The target was an antioxidant AhpC/TSA family protein from Prevotellaceae.

Target sequence: MTSCLGKLEENAKVTDIVSVGQRLPEFAVTTSDGHLVSSGNLRGRASVIVLFSTQCKDCQRALPALQNVYNKYKARVTFVCISRAQSGNDVAAYWQAQGLDMPYSAQTDRSVYALFATAGIPRVYVADNNGIVRAIYVEKVNSDTLCRTLDGLIADDSI

Starting minibinder sequence: NDYFDRILQRIPRMLLRAKRRGWITEAEFEELLERVARLVRRQAGASEEEQERAAEALLEQAAREVAERRRRRRQ

Predicted complex (target, then binder):
Amino acid sequence: MTSCLGKLEENAKVTDIVSVGQRLPEFAVTTSDGHLVSSGNLRGRASVIVLFSTQCKDCQRALPALQNVYNKYKARVTFVCISRAQSGNDVAAYWQAQGLDMPYSAQTDRSVYALFATAGIPRVYVADNNGIVRAIYVEKVNSDTLCRTLDGLIADDSI
Amino acid sequence: NDYFDRILQRIPRMLLRAKRRGWITEAEFEELLERVARLVRRQAGASEEEQERAAEALLEQAAREVAERRRRRRQ
């Protein structure tokens, strides 16, 4: 019943700095497409924040799946991918090679990543229109589950 | 262009610290950061030298504007 999912959630909490129910940490980055993304300006709509490295095998599996989710939700949900200690040249080359177009911000250190967690990538944080974290997916990212979470948040915003 | 990327990381971090310290308002923070976003858009397709010079100029300008607002707030 709560077997595998409960165990995975408990393990993720050991490395979490940000937990479900908490406000996104204060951050600001610029993305590859020339936009500002900040914890402040993410409010007003649901958002998905992806912490990644293209050198990580789990990220290599997750990023194409996340691209498909992005294609479906980008009109209504703000996405930003933020690298963990990886240069813009490396991220750009990977995006080009894999045909990805999600907005990204290449951070060459761990300063933004460390606001969210101490270990583990990929990390996908889903925040509601008030900037409250509603879901966290670590290492193994299930696109169907992510889509269901986003659908729920979009329905709530219809007020 | 690693140098351009590093400067583009520094500006948002500097501005966020200034806002937390009360040296600039939320509105000023957003305005100054929007300049960074416009710089990235304008520099698409520019040479690396042009990108580096524009980023350095913006960093210097943003730092001066923060310092001036800090001084006025002290008075």
């Amino acid at each position: 019943m709560t077997s595998c999912l409960g165990k995975l959630e408990e393990n993720a909490k050991v490395t979490d700095i940000v937990s479900v129910g908490q406000r996104l940490p204060e951050f600001a980055v610029t993305t590859s497409d020339g936009h500002l993304v900040s914890s402040g300006n993410l409010r007003g709509r649901a958002s998905v924040i992806v912490l990644f490295s293209t050198q990580c095998k789990d990220c290599q599996r997750a990023l194409p799946a996340l691209q498909n989710v992005y294609n479906k939700y980008k009109a209504r949900v703000t996405f930003v991918c933020i690298s963990r200690a990886q240069s813009g040249n490396d991220v750009a080359a990977y995006w080009q090679a894999q045909g990805l177009d999600m907005p990204y911000s290449a951070q060459t250190d761990r300063s933004v990543y460390a606001l969210f967690a101490t270990a583990g990538i990929p990390r996908v944080y889903v925040a509601d229109n008030n900037g409250i974290v509603r879901a966290i997916y670590v290492e193994k990212v299930n696109s169907d589950t992510l889509c269901r979470t986003l659908d729920g948040l979009i329905a709530d915003d219809s007020i | 262009n690693d140098y351009f990327d590093r400067i583009l990381q520094r500006i948002p971090r500097m501005l966020l610290r200034a806002k937390r310290r009360g040296w600039i308002t939320e509105a000023e923070f957003e305005e100054l950061l929007e300049r960074v976003a416009r710089l990235v858009r304008r520099q698409a397709g520019a040479s690396e030298e042009e990108q580096e010079r524009a980023a350095e100029a913006l960093l210097e300008q943003a730092a001066r504007e923060v310092a001036e607002r800090r001084r006025r707030r002290r008075q």

All structures and outcomes described here were computed predictions, not experimental measurements.

When Gln9Leu was introduced into the starting design, the first parent, predicted binding was weakened. Binder Gln9, in helix 1, had rested against target Gln107 and hydrogen-bonded to the backbone and side chain of target Thr108. The variant could not be placed reliably on the target, plausibly because a leucine side chain cannot form such bonds.

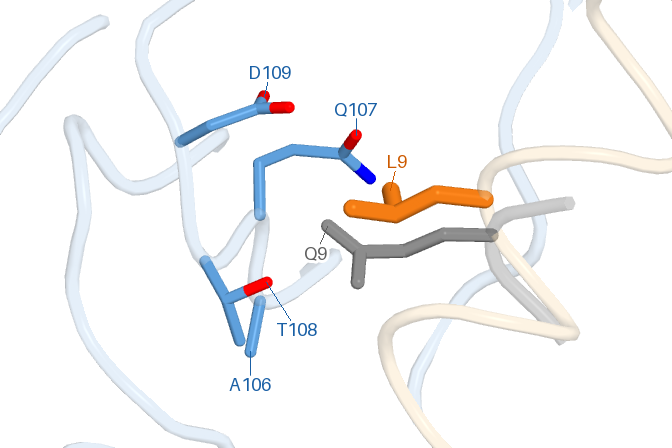
Gln9Leu beside target Gln107 and Thr108, with the old side chain in gray, the new one in orange and target residues in blue. Dashes in these pictures mark polar contacts in a single prediction; the text counts only contacts that most of the models share.

With Arg6Lys+Ala37Val, modelled binding weakened. In the parent, Arg6 in helix 1 had only grazed target Thr108, while Ala37 in helix 2 lay against target His35. No dependable complex emerged for the variant. A branched valine may have fitted poorly in place of alanine, but neither mutation was tested alone.

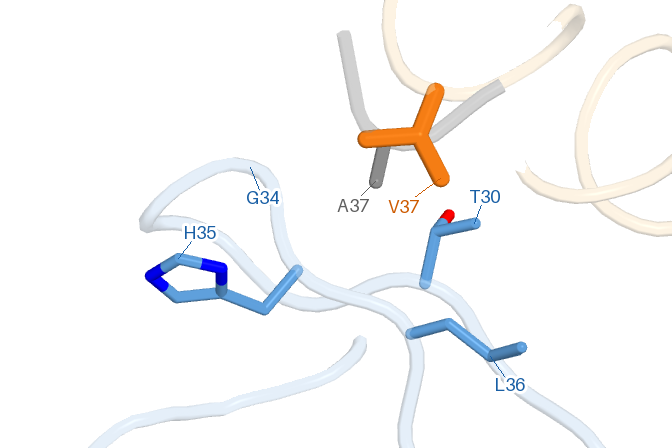
Ala37Val near target Gly34, His35 and Leu36.

Phe29Arg sharply lowered the binder's predicted affinity. Binder Phe29, in helix 2, had made only marginal contact with target Ala28, so the contacts did not explain the size of the loss or the variant's uncertain placement. The aromatic ring may instead have supported the binder's own fold.

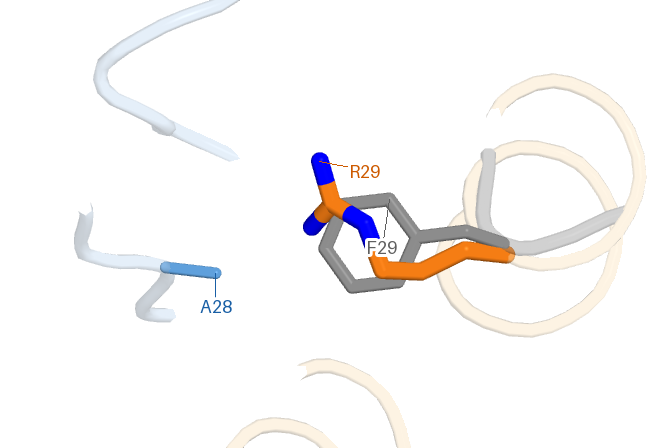
Phe29Arg, superimposed on the parent's pose, near target Ala28.

Predicted affinity for the Arg20Met variant stayed about the same. Binder Arg20, in helix 1, had formed a salt bridge with target Glu26 and a hydrogen bond to its backbone. Methionine simply leaned on that glutamate, and binder Val36 lost contact with target Thr30. The polar bonds thus appeared replaceable, but the mutation was not carried forward.

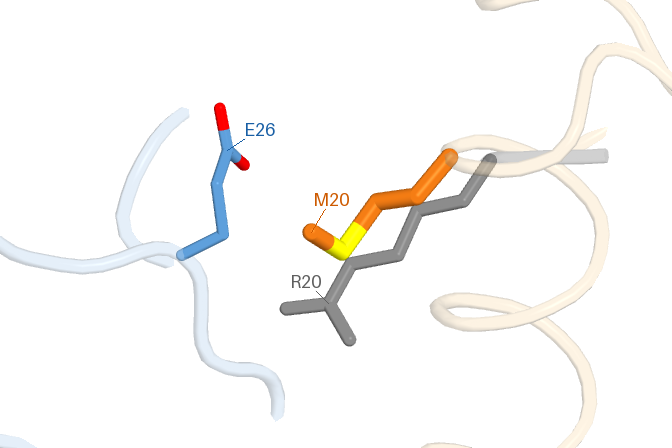
Arg20Met beside target Glu26.

With Leu16His, computed binding came out far weaker than for the parent. Binder Leu16, in helix 1, had covered target Glu26 and Phe27, whereas the variant had no well-defined binding mode. The more polar imidazole was probably a poor match for a patch suited to nonpolar packing.

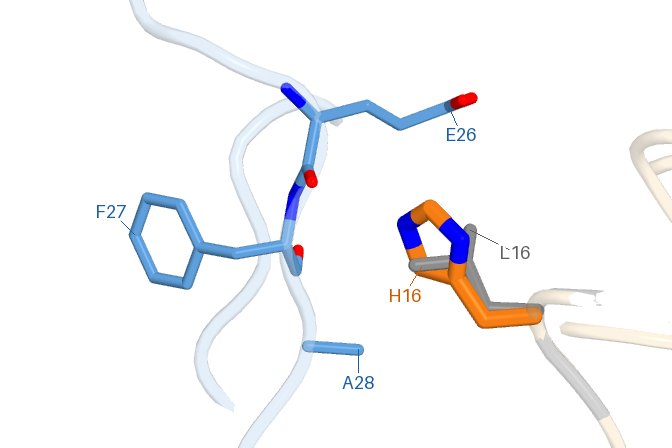
Leu16His, superimposed on the parent's pose, with target Glu26, Phe27 and Ala28.

Introducing Glu52Arg left predicted binding essentially unchanged. Neither side chain at this position in binder helix 3 made lasting contact with the target, which probably explained why a charge reversal was tolerated. The starting design remained the parent.

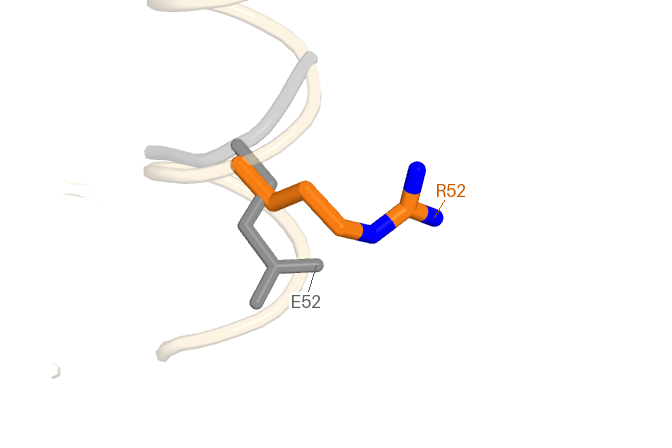
Glu52Arg, with no target residue near enough to be drawn.

With Pro12Ile, modelled binding improved, and the variant became the parent. Like proline, isoleucine lay against target Ala28, but the binder shifted. Binder Leu8 reached target Thr30, binder Leu33 reached target Ala28, and binder Gln9 exchanged its hydrogen bonds with target Thr108 for bonding to the Ala28 backbone. Binder Arg13 lost its hydrogen bond to target Gln107. Replacing proline may have regularized helix 1 while offering the target strand more nonpolar surface.

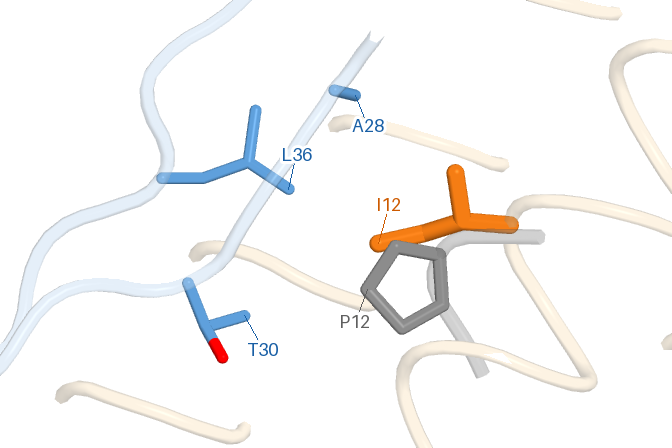
Pro12Ile with target Ala28, Thr30 and Leu36.

Gln9Tyr+Val40Gln greatly lowered predicted affinity. Binder Gln9 had bonded to the backbone of target Ala28 and rested on target Gln107, while binder Val40, in helix 2, had contacted target Thr30 and Gly34. The variant could not be positioned with confidence. A bulky ring at position 9, a polar amide at position 40, or both could have been responsible.

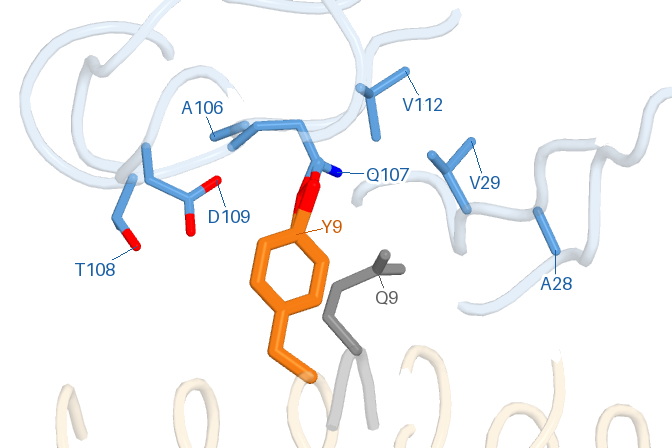
Gln9Tyr among target Ala28, Gln107 and Thr108.

Predicted affinity for the Leu8Ala+Ile12Val variant fell steeply. Binder Ala8 scarcely reached target Thr30, against which leucine had packed. Binder Val12 still met target Ala28, but binder Leu33 no longer did. Shortening both helix 1 side chains presumably thinned the nonpolar layer over this strand, although their effects could not be separated.

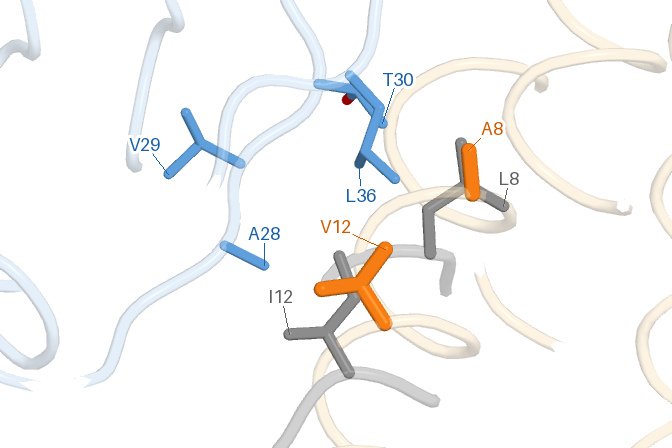
Leu8Ala+Ile12Val with target Ala28, Thr30 and Leu36.

With Asp5Asn+Ile12Lys, computed binding came out much weaker than for the parent. Binder Asp5 had only brushed target Thr30, whereas binder Ile12 had sat directly on target Ala28. No reliable bound arrangement was found. A charge facing the alanine methyl group seemed the likelier cause, though this variant did not isolate it.

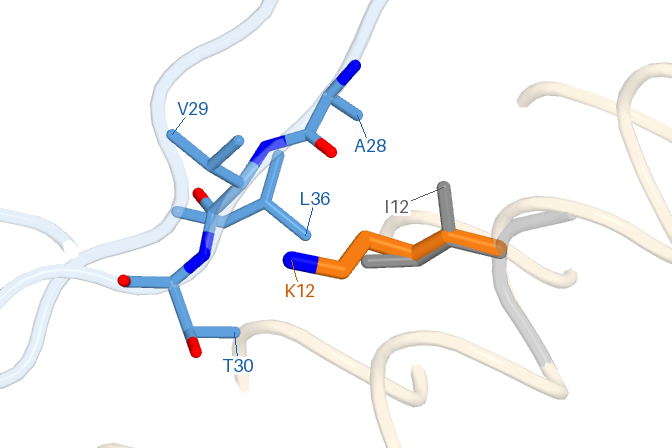
Ile12Lys, superimposed on the parent's pose, with target Ala28, Thr30 and Leu36.

When Leu16Phe+Val40Phe was introduced, predicted binding was greatly improved, and both mutations joined Ile12 in the new parent. Binder Leu16 had contacted only target Glu26, but phenylalanine extended over Phe27 and Ala28 as well. Binder Phe40 kept valine's contacts with target Thr30 and Gly34 and added Thr31 and His35. Broad, flat rings probably suited this surface, where small residues leave the backbone accessible, but neither could be credited alone.

Elsewhere, binder Asp2 settled against target Ser87 and Thr108, and binder Glu26 no longer lay near the like-charged target Glu26. The contact of binder Leu8 with target Thr30 was lost, as was the salt bridge from binder Arg13 to target Asp109.

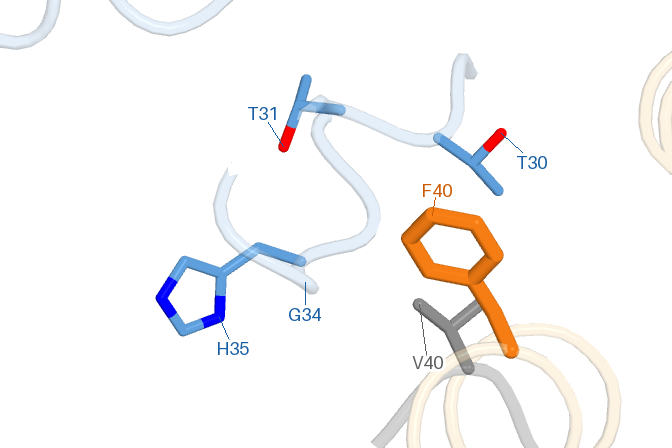
Val40Phe with target Thr30, Thr31, Gly34 and His35.

With Ile12Lys+Phe40His, modelled binding weakened severely. The mutations put a charge where binder Ile12 had met target Ala28 and a smaller, polar ring where binder Phe40 had covered the patch around target Gly34. The variant's placement was uncertain, consistent with a need for nonpolar side chains at one or both sites.

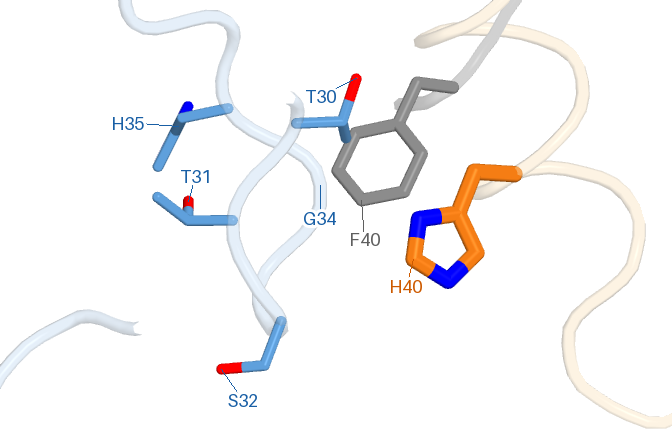
Phe40His with target Thr30, Thr31, Gly34 and His35.

Arg6His+Val36Met also cut predicted affinity sharply. In the parent, Arg6 had hydrogen-bonded to target Thr108 and Val36 had rested on target Leu36; neither replacement kept a stable contact. Binder Leu8 regained target Thr30, but binder Phe40 came away from target Thr30, Thr31 and Gly34. Histidine may have been too short to reach, and the longer methionine may have unseated helix 2.

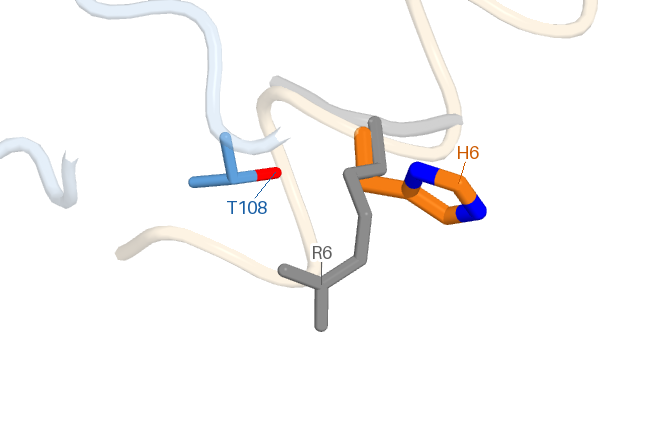
Arg6His near target Thr108.

Predicted affinity for the Asp2Tyr+Gln9Ser variant dropped steeply. Binder Asp2, early in helix 1, had contacted target Ser87 and Thr108 and hydrogen-bonded to the backbone of target Gly88; tyrosine merely skimmed target Asn89 and Thr108. Binder Ser9 lacked glutamine's bond to target Ala28 and hardly reached target Gln107. The loss of either polar anchor, or both, probably accounted for the decline.

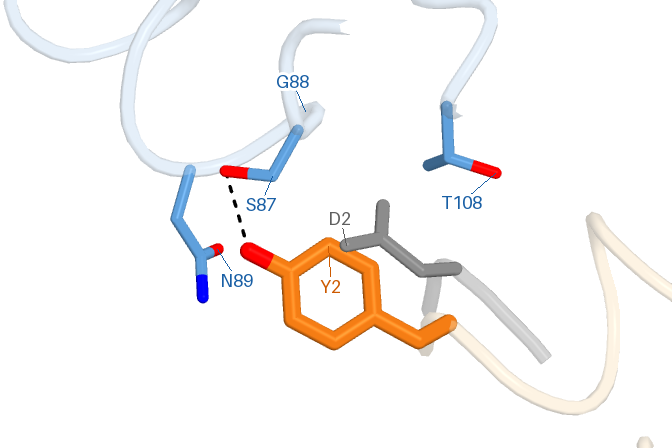
Asp2Tyr with target Ser87, Gly88, Asn89 and Thr108.

With Ala37Glu+Ala44Gln, computed binding came out about equal to that of the parent, which was retained. Binder Glu37 kept alanine's contact with target Leu36 and added a hydrogen bond to its backbone, while position 44, also in helix 2, made no persistent contact before or after. The cost of desolvating the carboxylate may have offset the new bond.

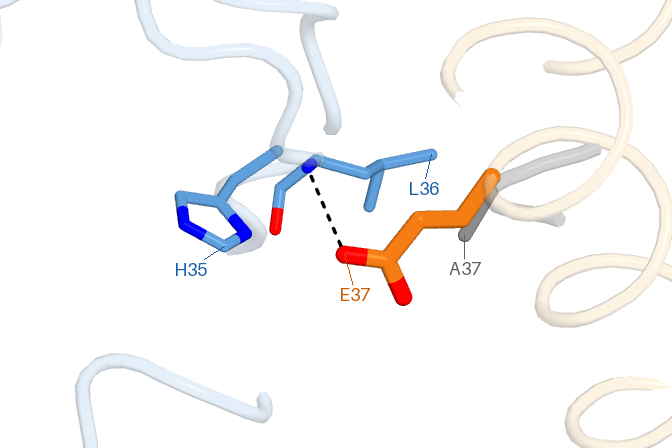
Ala37Glu beside target His35 and Leu36.

When Arg13Asn+Arg38Ala was introduced, predicted binding was weakened. Binder position 13 only grazed target Ser111 with either side chain, position 38 never steadily engaged the target, and binder Gln9 gained a hydrogen bond to target Gln107. These contacts did not explain the decline; reduced positive charge or a less stable helix 1 may have contributed.

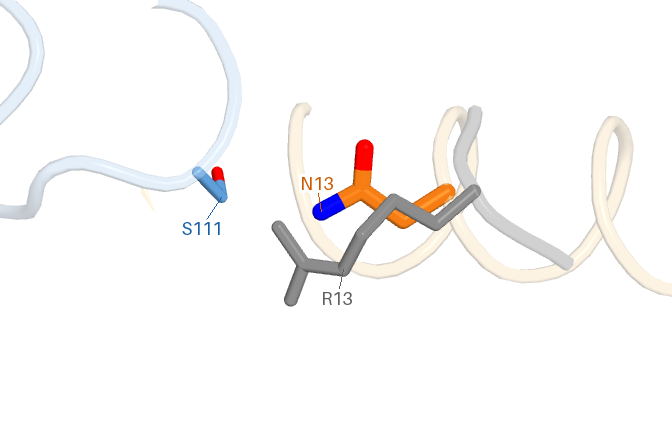
Arg13Asn near target Ser111.

The best design overall carried Pro12Ile+Leu16Phe+Val40Phe, had a confidently modelled interface, and was predicted to bind far better than the starting design.

Final sequence: NDYFDRILQRIIRMLFRAKRRGWITEAEFEELLERVARLFRRQAGASEEEQERAAEALLEQAAREVAERRRRRRQ

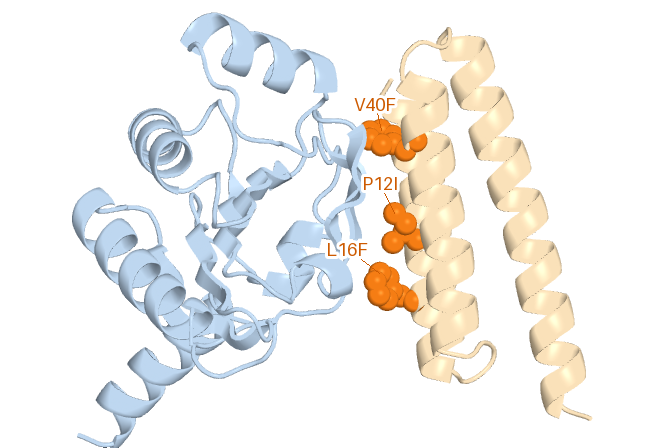
The final complex, with the target in pale blue, the binder in pale orange and the Pro12Ile+Leu16Phe+Val40Phe side chains as orange spheres.

The predictions favored a binder that covered the target's exposed strands with large nonpolar side chains: isoleucine at position 12 on target Ala28, and phenylalanines, introduced together, at 16 over target Glu26 to Ala28 and at 40 over target Thr30, Thr31, Gly34 and His35. Aliphatic binder residues at 33, 36 and 37 gathered around target Leu36. Polar groups bordered this core, with binder Asp2 and Gln9 bonding to the backbones of target Gly88 and Ala28, binder Arg6 to target Thr108, and binder Lys19, never mutated, pairing with target Glu26.

The predictions disfavored leucine at binder position 9, histidine at 16 and arginine at 29. On the less direct evidence of paired mutations, they also disfavored charged or polar residues at 12 and 40, shorter side chains at 8 and 12, and replacement of the polar anchors at 2, 6 and 9.